# Designing a minibinder for a STAS/SEC14 domain-containing protein

The target is a STAS/SEC14 domain-containing protein from Thalassotalea euphylliae.

Target sequence: MEQLLVFEKIRYQIDPPNNIFTVKVARNIDYKDIVVHYGNLMEDEGYYAGLNGLYDFSQLKRITGDHQILIDTAEVMNDPQVVSSPAKTAIVVFEKCGFFYEVLKMFCQAAAPSQNDFQIFDVSEKAEIERFLALPKNYYQLASNALPA

Starting binder: MEEYFEILEELSELVDDFEENFKYLFRMYKKMIKLFIRRFSGKNEEEFEEIIESLIEEARKAISKGDPRGFKRLLRRLFKIFAYQLDDLEEEEE

Here is the predicted structure of the unmutated complex.
Amino acid sequence: MEQLLVFEKIRYQIDPPNNIFTVKVARNIDYKDIVVHYGNLMEDEGYYAGLNGLYDFSQLKRITGDHQILIDTAEVMNDPQVVSSPAKTAIVVFEKCGFFYEVLKMFCQAAAPSQNDFQIFDVSEKAEIERFLALPKNYYQLASNALPA
Amino acid sequence: MEEYFEILEELSELVDDFEENFKYLFRMYKKMIKLFIRRFSGKNEEEFEEIIESLIEEARKAISKGDPRGFKRLLRRLFKIFAYQLDDLEEEEE
Repeated sequence: MEQLLVFEKIRYQIDPPNNIFTVKVARNIDYKDIVVHYGNLMEDEGYYAGLNGLYDFSQLKRITGDHQILIDTAEVMNDPQVVSSPAKTAIVVFEKCGFFYEVLKMFCQAAAPSQNDFQIFDVSEKAEIERFLALPKNYYQLASNALPA
Repeated sequence: MEEYFEILEELSELVDDFEENFKYLFRMYKKMIKLFIRRFSGKNEEEFEEIIESLIEEARKAISKGDPRGFKRLLRRLFKIFAYQLDDLEEEEE
């Protein structure tokens, strides 16, 4: 675990001109890795409240650990008393099925009281993702090419 | 338990005049500590209390310095403590 840093499993890039951060997730992670990633992102000097997000889980094959930790953090990070600059976050999966997809739906429900807008897309919905995040055409593919896989 | 919540509210008052980004980080920090208390109070009570007291003292120091970079590091630590304390607690039960 200590030899595999969360930065290597969950890589992100902040793109200020487009008011967004993009995240590429490895094939195998633990739910704890996502929580640690949030801490890393919050510490980044380029991060600010109101930054949109794009999480690409389309290559994820296996996730381990207790999914409740993700739900718990969602309830805090998206608490209306915490959030004053709402943002949009696209969560991209390979396919809208399976246990992880159900966990993501639970995450979105836990986040629902906030002004933040979380939506789940699959890999076939590139145009919908770009419209949702107000991104230029073909941005999603360009962002994926910019992040080491 | 209630005394920690009261202390956190007192700290909230100290940050009212701070920049919006600092206030956001503090609100996140406060809510994460409250979540940690709810999940872990009653488990490994001595270690739990030491962690909570340390988190509050570090927050007080960061507030007194008005140091947003220091506070971002503190927030990152809190997320890691939350993530790995579940593992640490499980390991202690072995």

Every structure and binding outcome here is predicted by computation rather than measured.

## M32I

Binder M32, on helix 2, rests against target V76. M32I appears severely detrimental to predicted binding. The variant cannot be placed reliably on the target, perhaps because branched isoleucine lacks methionine's reach and flexibility.

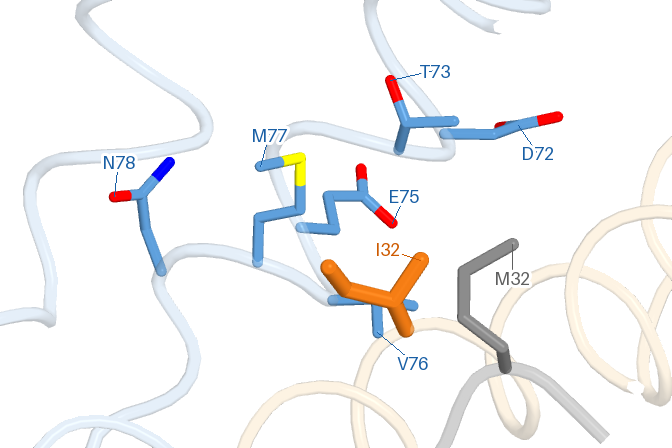
M32I overlaid on the earlier pose near target D72, V76 and M77, with the old side chain gray, the new one orange and target residues blue. Only one of the repeated predictions is pictured each time, with dashes for its possible hydrogen bonds; some don't hold up in repeat predictions, and the text doesn't count them.

## K72H+Y84M

On binder helix 4, K72 touches target E43 and hydrogen-bonds to the D44 backbone, while Y84 contacts target M1, K32 and V36. In this binder, K72H+Y84M sharply reduces predicted binding. No convincing complex emerges. Histidine is shorter than lysine and mostly uncharged, and methionine gives up an aromatic ring, so either could be responsible.

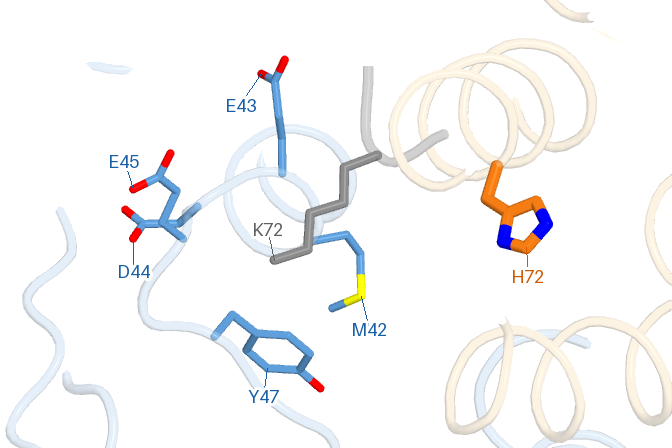
K72H overlaid on the earlier pose near target E43, D44 and E45.

## Y24V+M32R

Binder Y24, on helix 2, lies against target A49 and V82, and binder M32 meets target V76. It seems from the modelling that this variant binds far less strongly than the working design. Its placement is uncertain. Losing a ring and putting a charge beside a valine are both plausible costs.

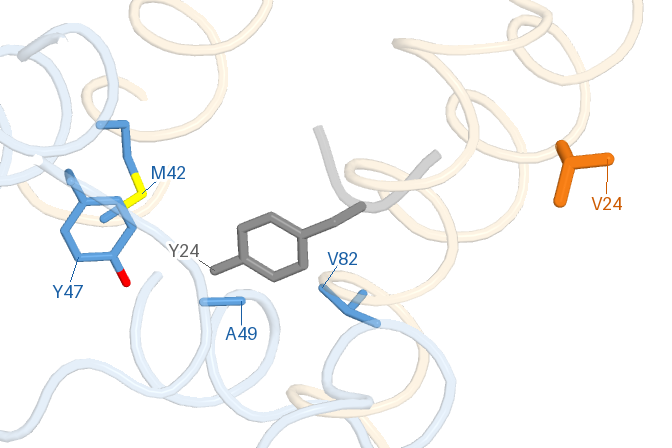
Y24V overlaid on the earlier pose near target Y47, A49 and V82.

## Y24D+R69Y

Binder Y24 covers target A49 and V82, while binder R69, on helix 4, forms a salt bridge with target E45. The modelled interaction loses a great deal of strength against the working design. Binder D24 hydrogen-bonds to target S84, but Y69 finds no lasting partner. One new hydrogen bond probably cannot repay the lost packing and salt bridge.

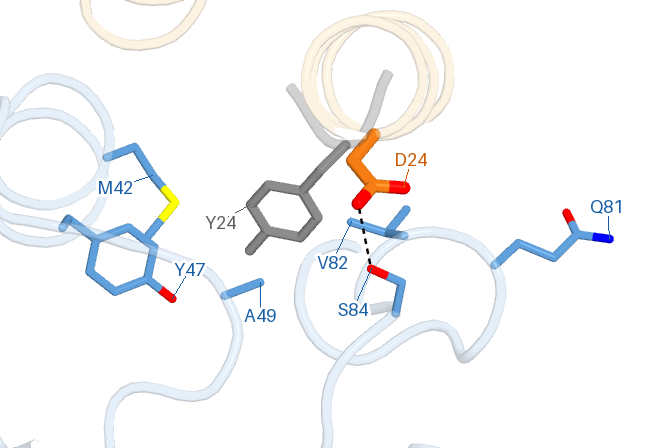
Y24D with target A49, V82 and S84.

## L75F

Binder L75, on helix 4, sits against target M42. With L75F on the binder, predicted binding is far down on the working design. No dependable binding arrangement is found. Phenylalanine is hydrophobic too, so the likely problem is fitting its larger, rigid ring.

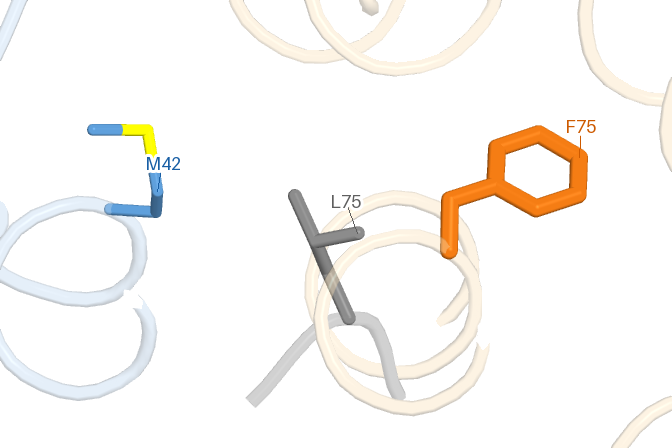
L75F overlaid on the earlier pose beside target M42.

## Y84N

Binder Y84 spreads across target M1, K32 and V36. What Y84N does, basically, is reduce predicted binding. Asparagine hydrogen-bonds to target K32 but loses the packing, and distant binder R27 lets go of target Q81 and V82. New salt bridges appear elsewhere, apparently without making up the difference.

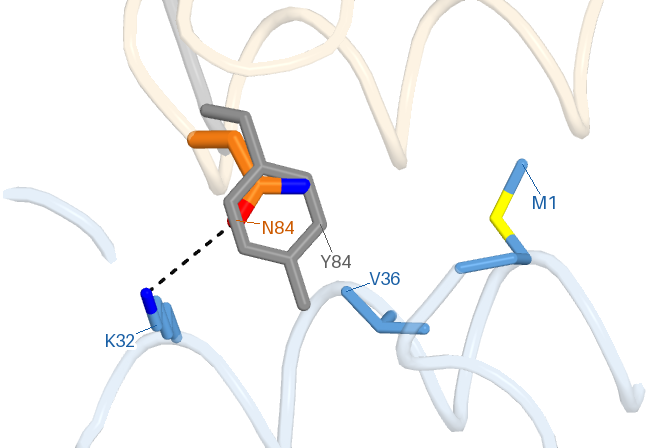
Y84N with target M1, K32 and V36.

## Y24F+F82L

Binder Y24 touches target A49 and V82, and binder F82, on helix 4, contacts target I69, D72 and T73. Y24F+F82L appears detrimental to computed binding. Binder F24 has no persistent target contact, and L82 keeps only I69. Both positions cover less of the target, which may explain the decline, though their shares cannot be separated.

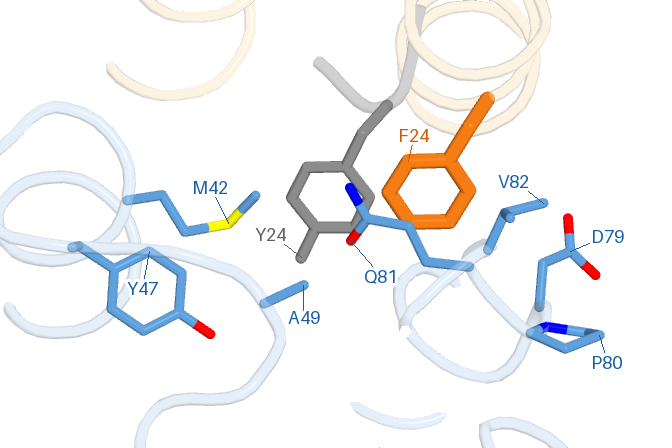
Y24F with target Y47, A49 and V82.

## M28V

Binder M28, on helix 2, nestles against target M77 and V82. In this binder, M28V boosts predicted binding, and it enters the working design. Valine contacts target M42 and V76 instead. Binder N21 now touches target Y48 and hydrogen-bonds to the A49 backbone, and binder Y24 hydrogen-bonds to target Y47, although some bonds to target Q81 and V82 disappear. A smaller hydrophobic side chain may let the helix settle more favorably.

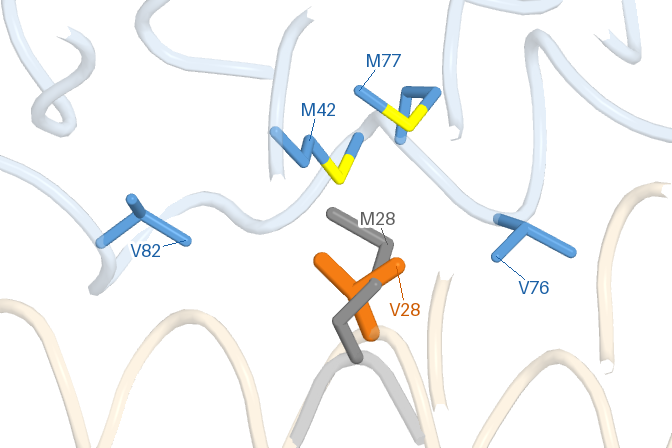
M28V with target M42, V76, M77 and V82.

## V28W

Binder V28 now sits against target M42 and V76. The models suggest that the V28W variant binds far less strongly than the working design. They give no trustworthy complex. With valine favored over methionine and tryptophan faring worst, space here looks limited.

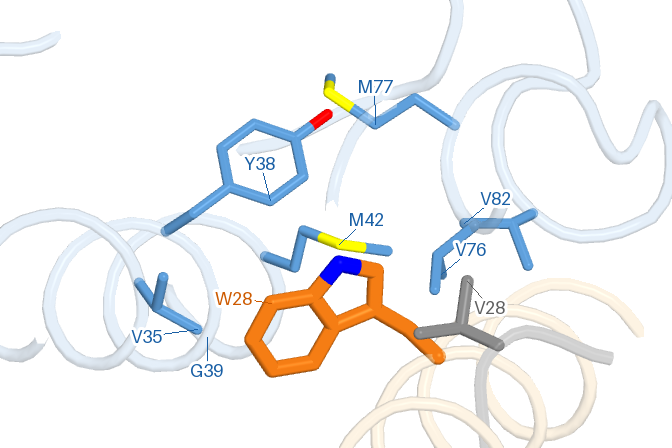
V28W with target M42, V76, M77 and V82.

## L35R

Binder L35, on helix 2, leans on target D72. The predicted interaction of the L35R variant loses much of the working design's strength. Its position on the target is unresolved. Arginine might seem a natural partner for aspartate, but this site probably needs leucine's compact nonpolar shape, and binder R39 already supplies a positive charge nearby.

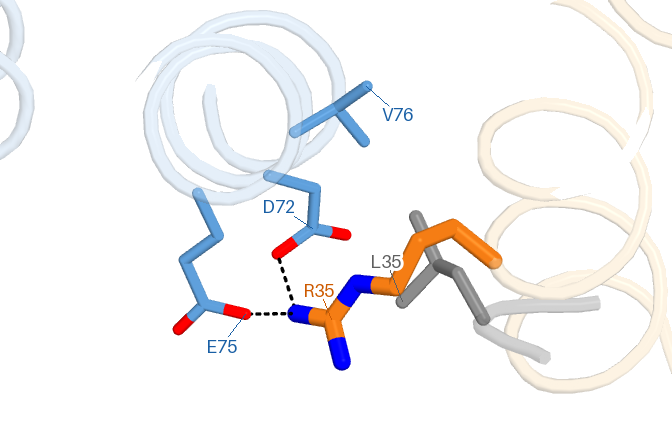
L35R with target D72, E75 and V76.

## E90R

Binder E90, near the end of helix 4, has no consistent contact with the target. With E90R, computed binding is flat against the working design, which keeps E90. Arginine finds no partner either, so the charge reversal probably lies too far out to matter.

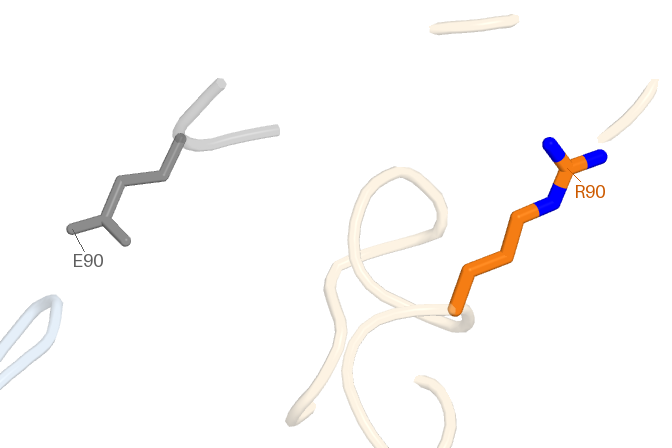
E90R with the earlier binder overlaid on the new pose and no target residue close enough to draw.

## K31W+K80M

Binder K31, on helix 2, touches target V76, and binder K80, on helix 4, touches target V36. What K31W+K80M does is leave predicted binding about as it was, and neither replacement is kept. Tryptophan contacts target V76, D79 and V82 and hydrogen-bonds to D79, while methionine touches target E2 and V36. Binder R27 gains a backbone bond to target V82 but loses its salt bridge with D79, so gains and losses may cancel.

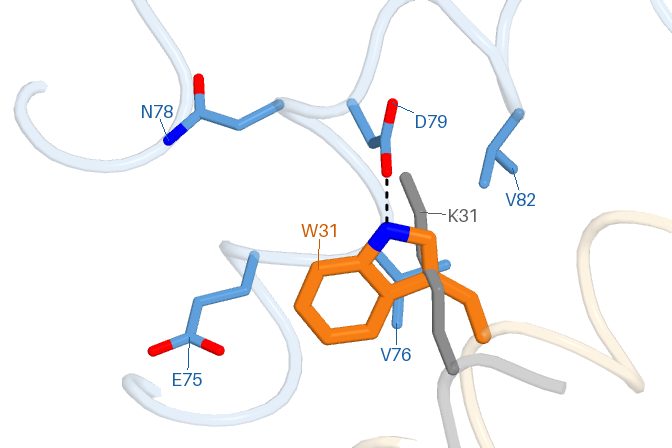
K31W with target V76, D79 and V82.

## K72R

In the working design, binder K72 simply rests against target E43. K72R appears beneficial to predicted binding and is carried forward. Arginine hydrogen-bonds to the backbone of target M42, D44 and Y47 while lying along E43, D44 and E45. Its guanidinium group can donate hydrogen bonds in several directions, which likely suits the backbone carbonyls where this target helix turns into a loop.

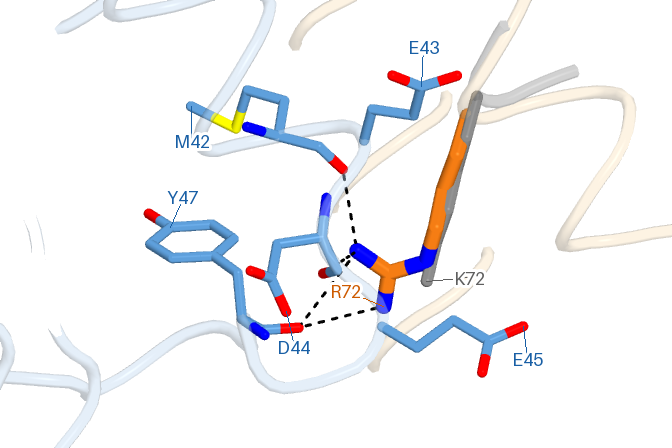
K72R with target M42, E43, D44, E45 and Y47.

## L25F+F82Y

Binder L25, on helix 2, only grazes target M42, while binder F82 contacts target I69, D72 and T73. In this binder, L25F+F82Y boosts predicted binding, and both replacements join the working design. Binder F25 reaches target M42 and Y47. Binder Y82 keeps I69 and T73 and adds a hydrogen bond to D72, while binder R27 regains its backbone bonds to target Q81 and V82. Fuller packing and the new hydroxyl could each help, but neither is tested alone.

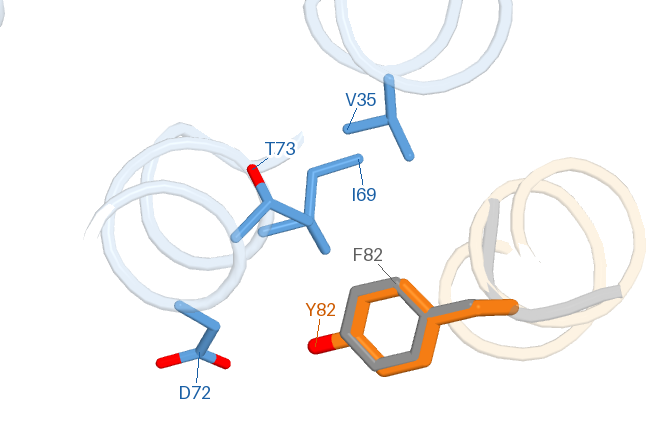
F82Y with target I69, D72 and T73.

## R39E

Binder R39, on helix 2, forms a salt bridge with target D72. It seems the R39E variant binds far less strongly than the working design, going by the prediction. No credible docking arrangement remains. Glutamate presumably turns attraction into repulsion at this acidic patch.

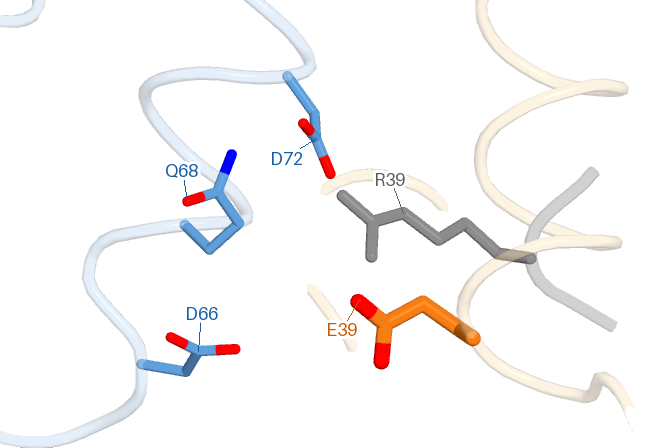
R39E overlaid on the earlier pose near target D66, Q68 and D72.

## L75K

Binder L75 still rests on target M42. The computed interaction of the L75K variant loses strength heavily against the working design. The binder has no well-defined placement. Lysine probably brings charge into a nonpolar contact, and together with L75F this suggests that both size and hydrophobicity matter.

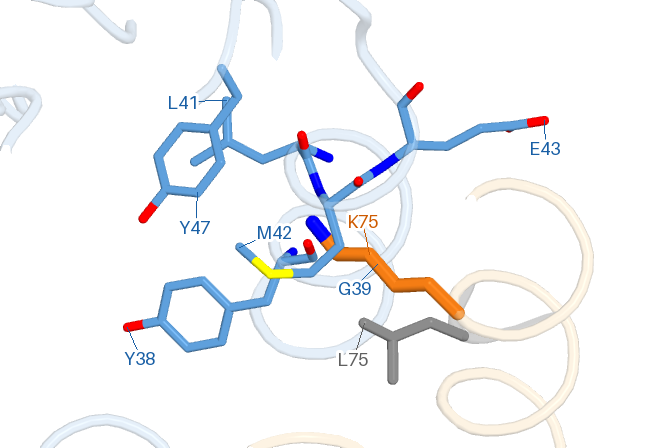
L75K overlaid on the earlier pose near target Y38, M42 and Y47.

## What the target wants from a binder

The best design carries L25F+M28V+K72R+F82Y. It is predicted to bind far better than the starting binder, with a confidently modelled interface.

Final binder: MEEYFEILEELSELVDDFEENFKYFFRVYKKMIKLFIRRFSGKNEEEFEEIIESLIEEARKAISKGDPRGFRRLLRRLFKIYAYQLDDLEEEEE

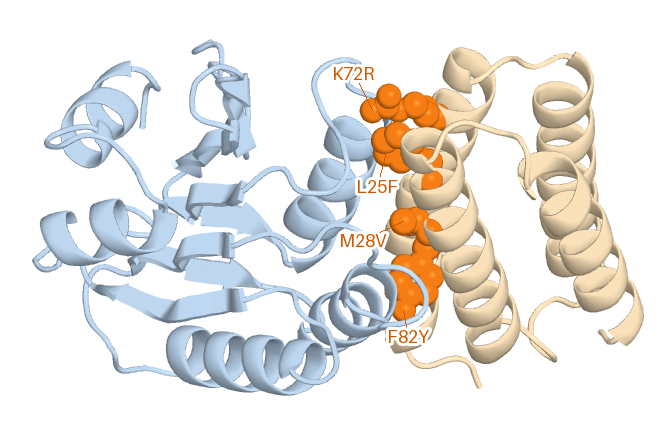
The whole final complex, with the target pale blue, the binder pale orange and side chains that differ from the start shown as orange spheres.

The predictions favor a closely fitted hydrophobic center, built from binder helices 2 and 4, over target M42, V76 and M77. That means a small side chain at binder position 28, where valine ends up against target M77, along with methionine at 32 and leucine at 35 and 75. Binder F79 also covers this patch, though it is never varied.

Around that center, the predictions favor aromatic residues: binder Y24 and F25 by target Y47, Y82 by target I69 and D72, and Y84 by target K32. The evidence for positions 24, 25 and 82 comes only from paired replacements.

Polar contacts complete the modelled interface. Arginine is favored at binder position 39, opposite target D72, and at 72, against the backbone of target M42, D44 and Y47. Binder R69, R73 and R76 pair with target E45 and E43, while binder R27 and K31 hold the target loop from D79 to S84, though none of these is tested alone.

The predictions argue against extra bulk at binder positions 28 and 75, isoleucine at 32, positive charge at 35 or 75, negative charge at 39, and a small polar residue at 84.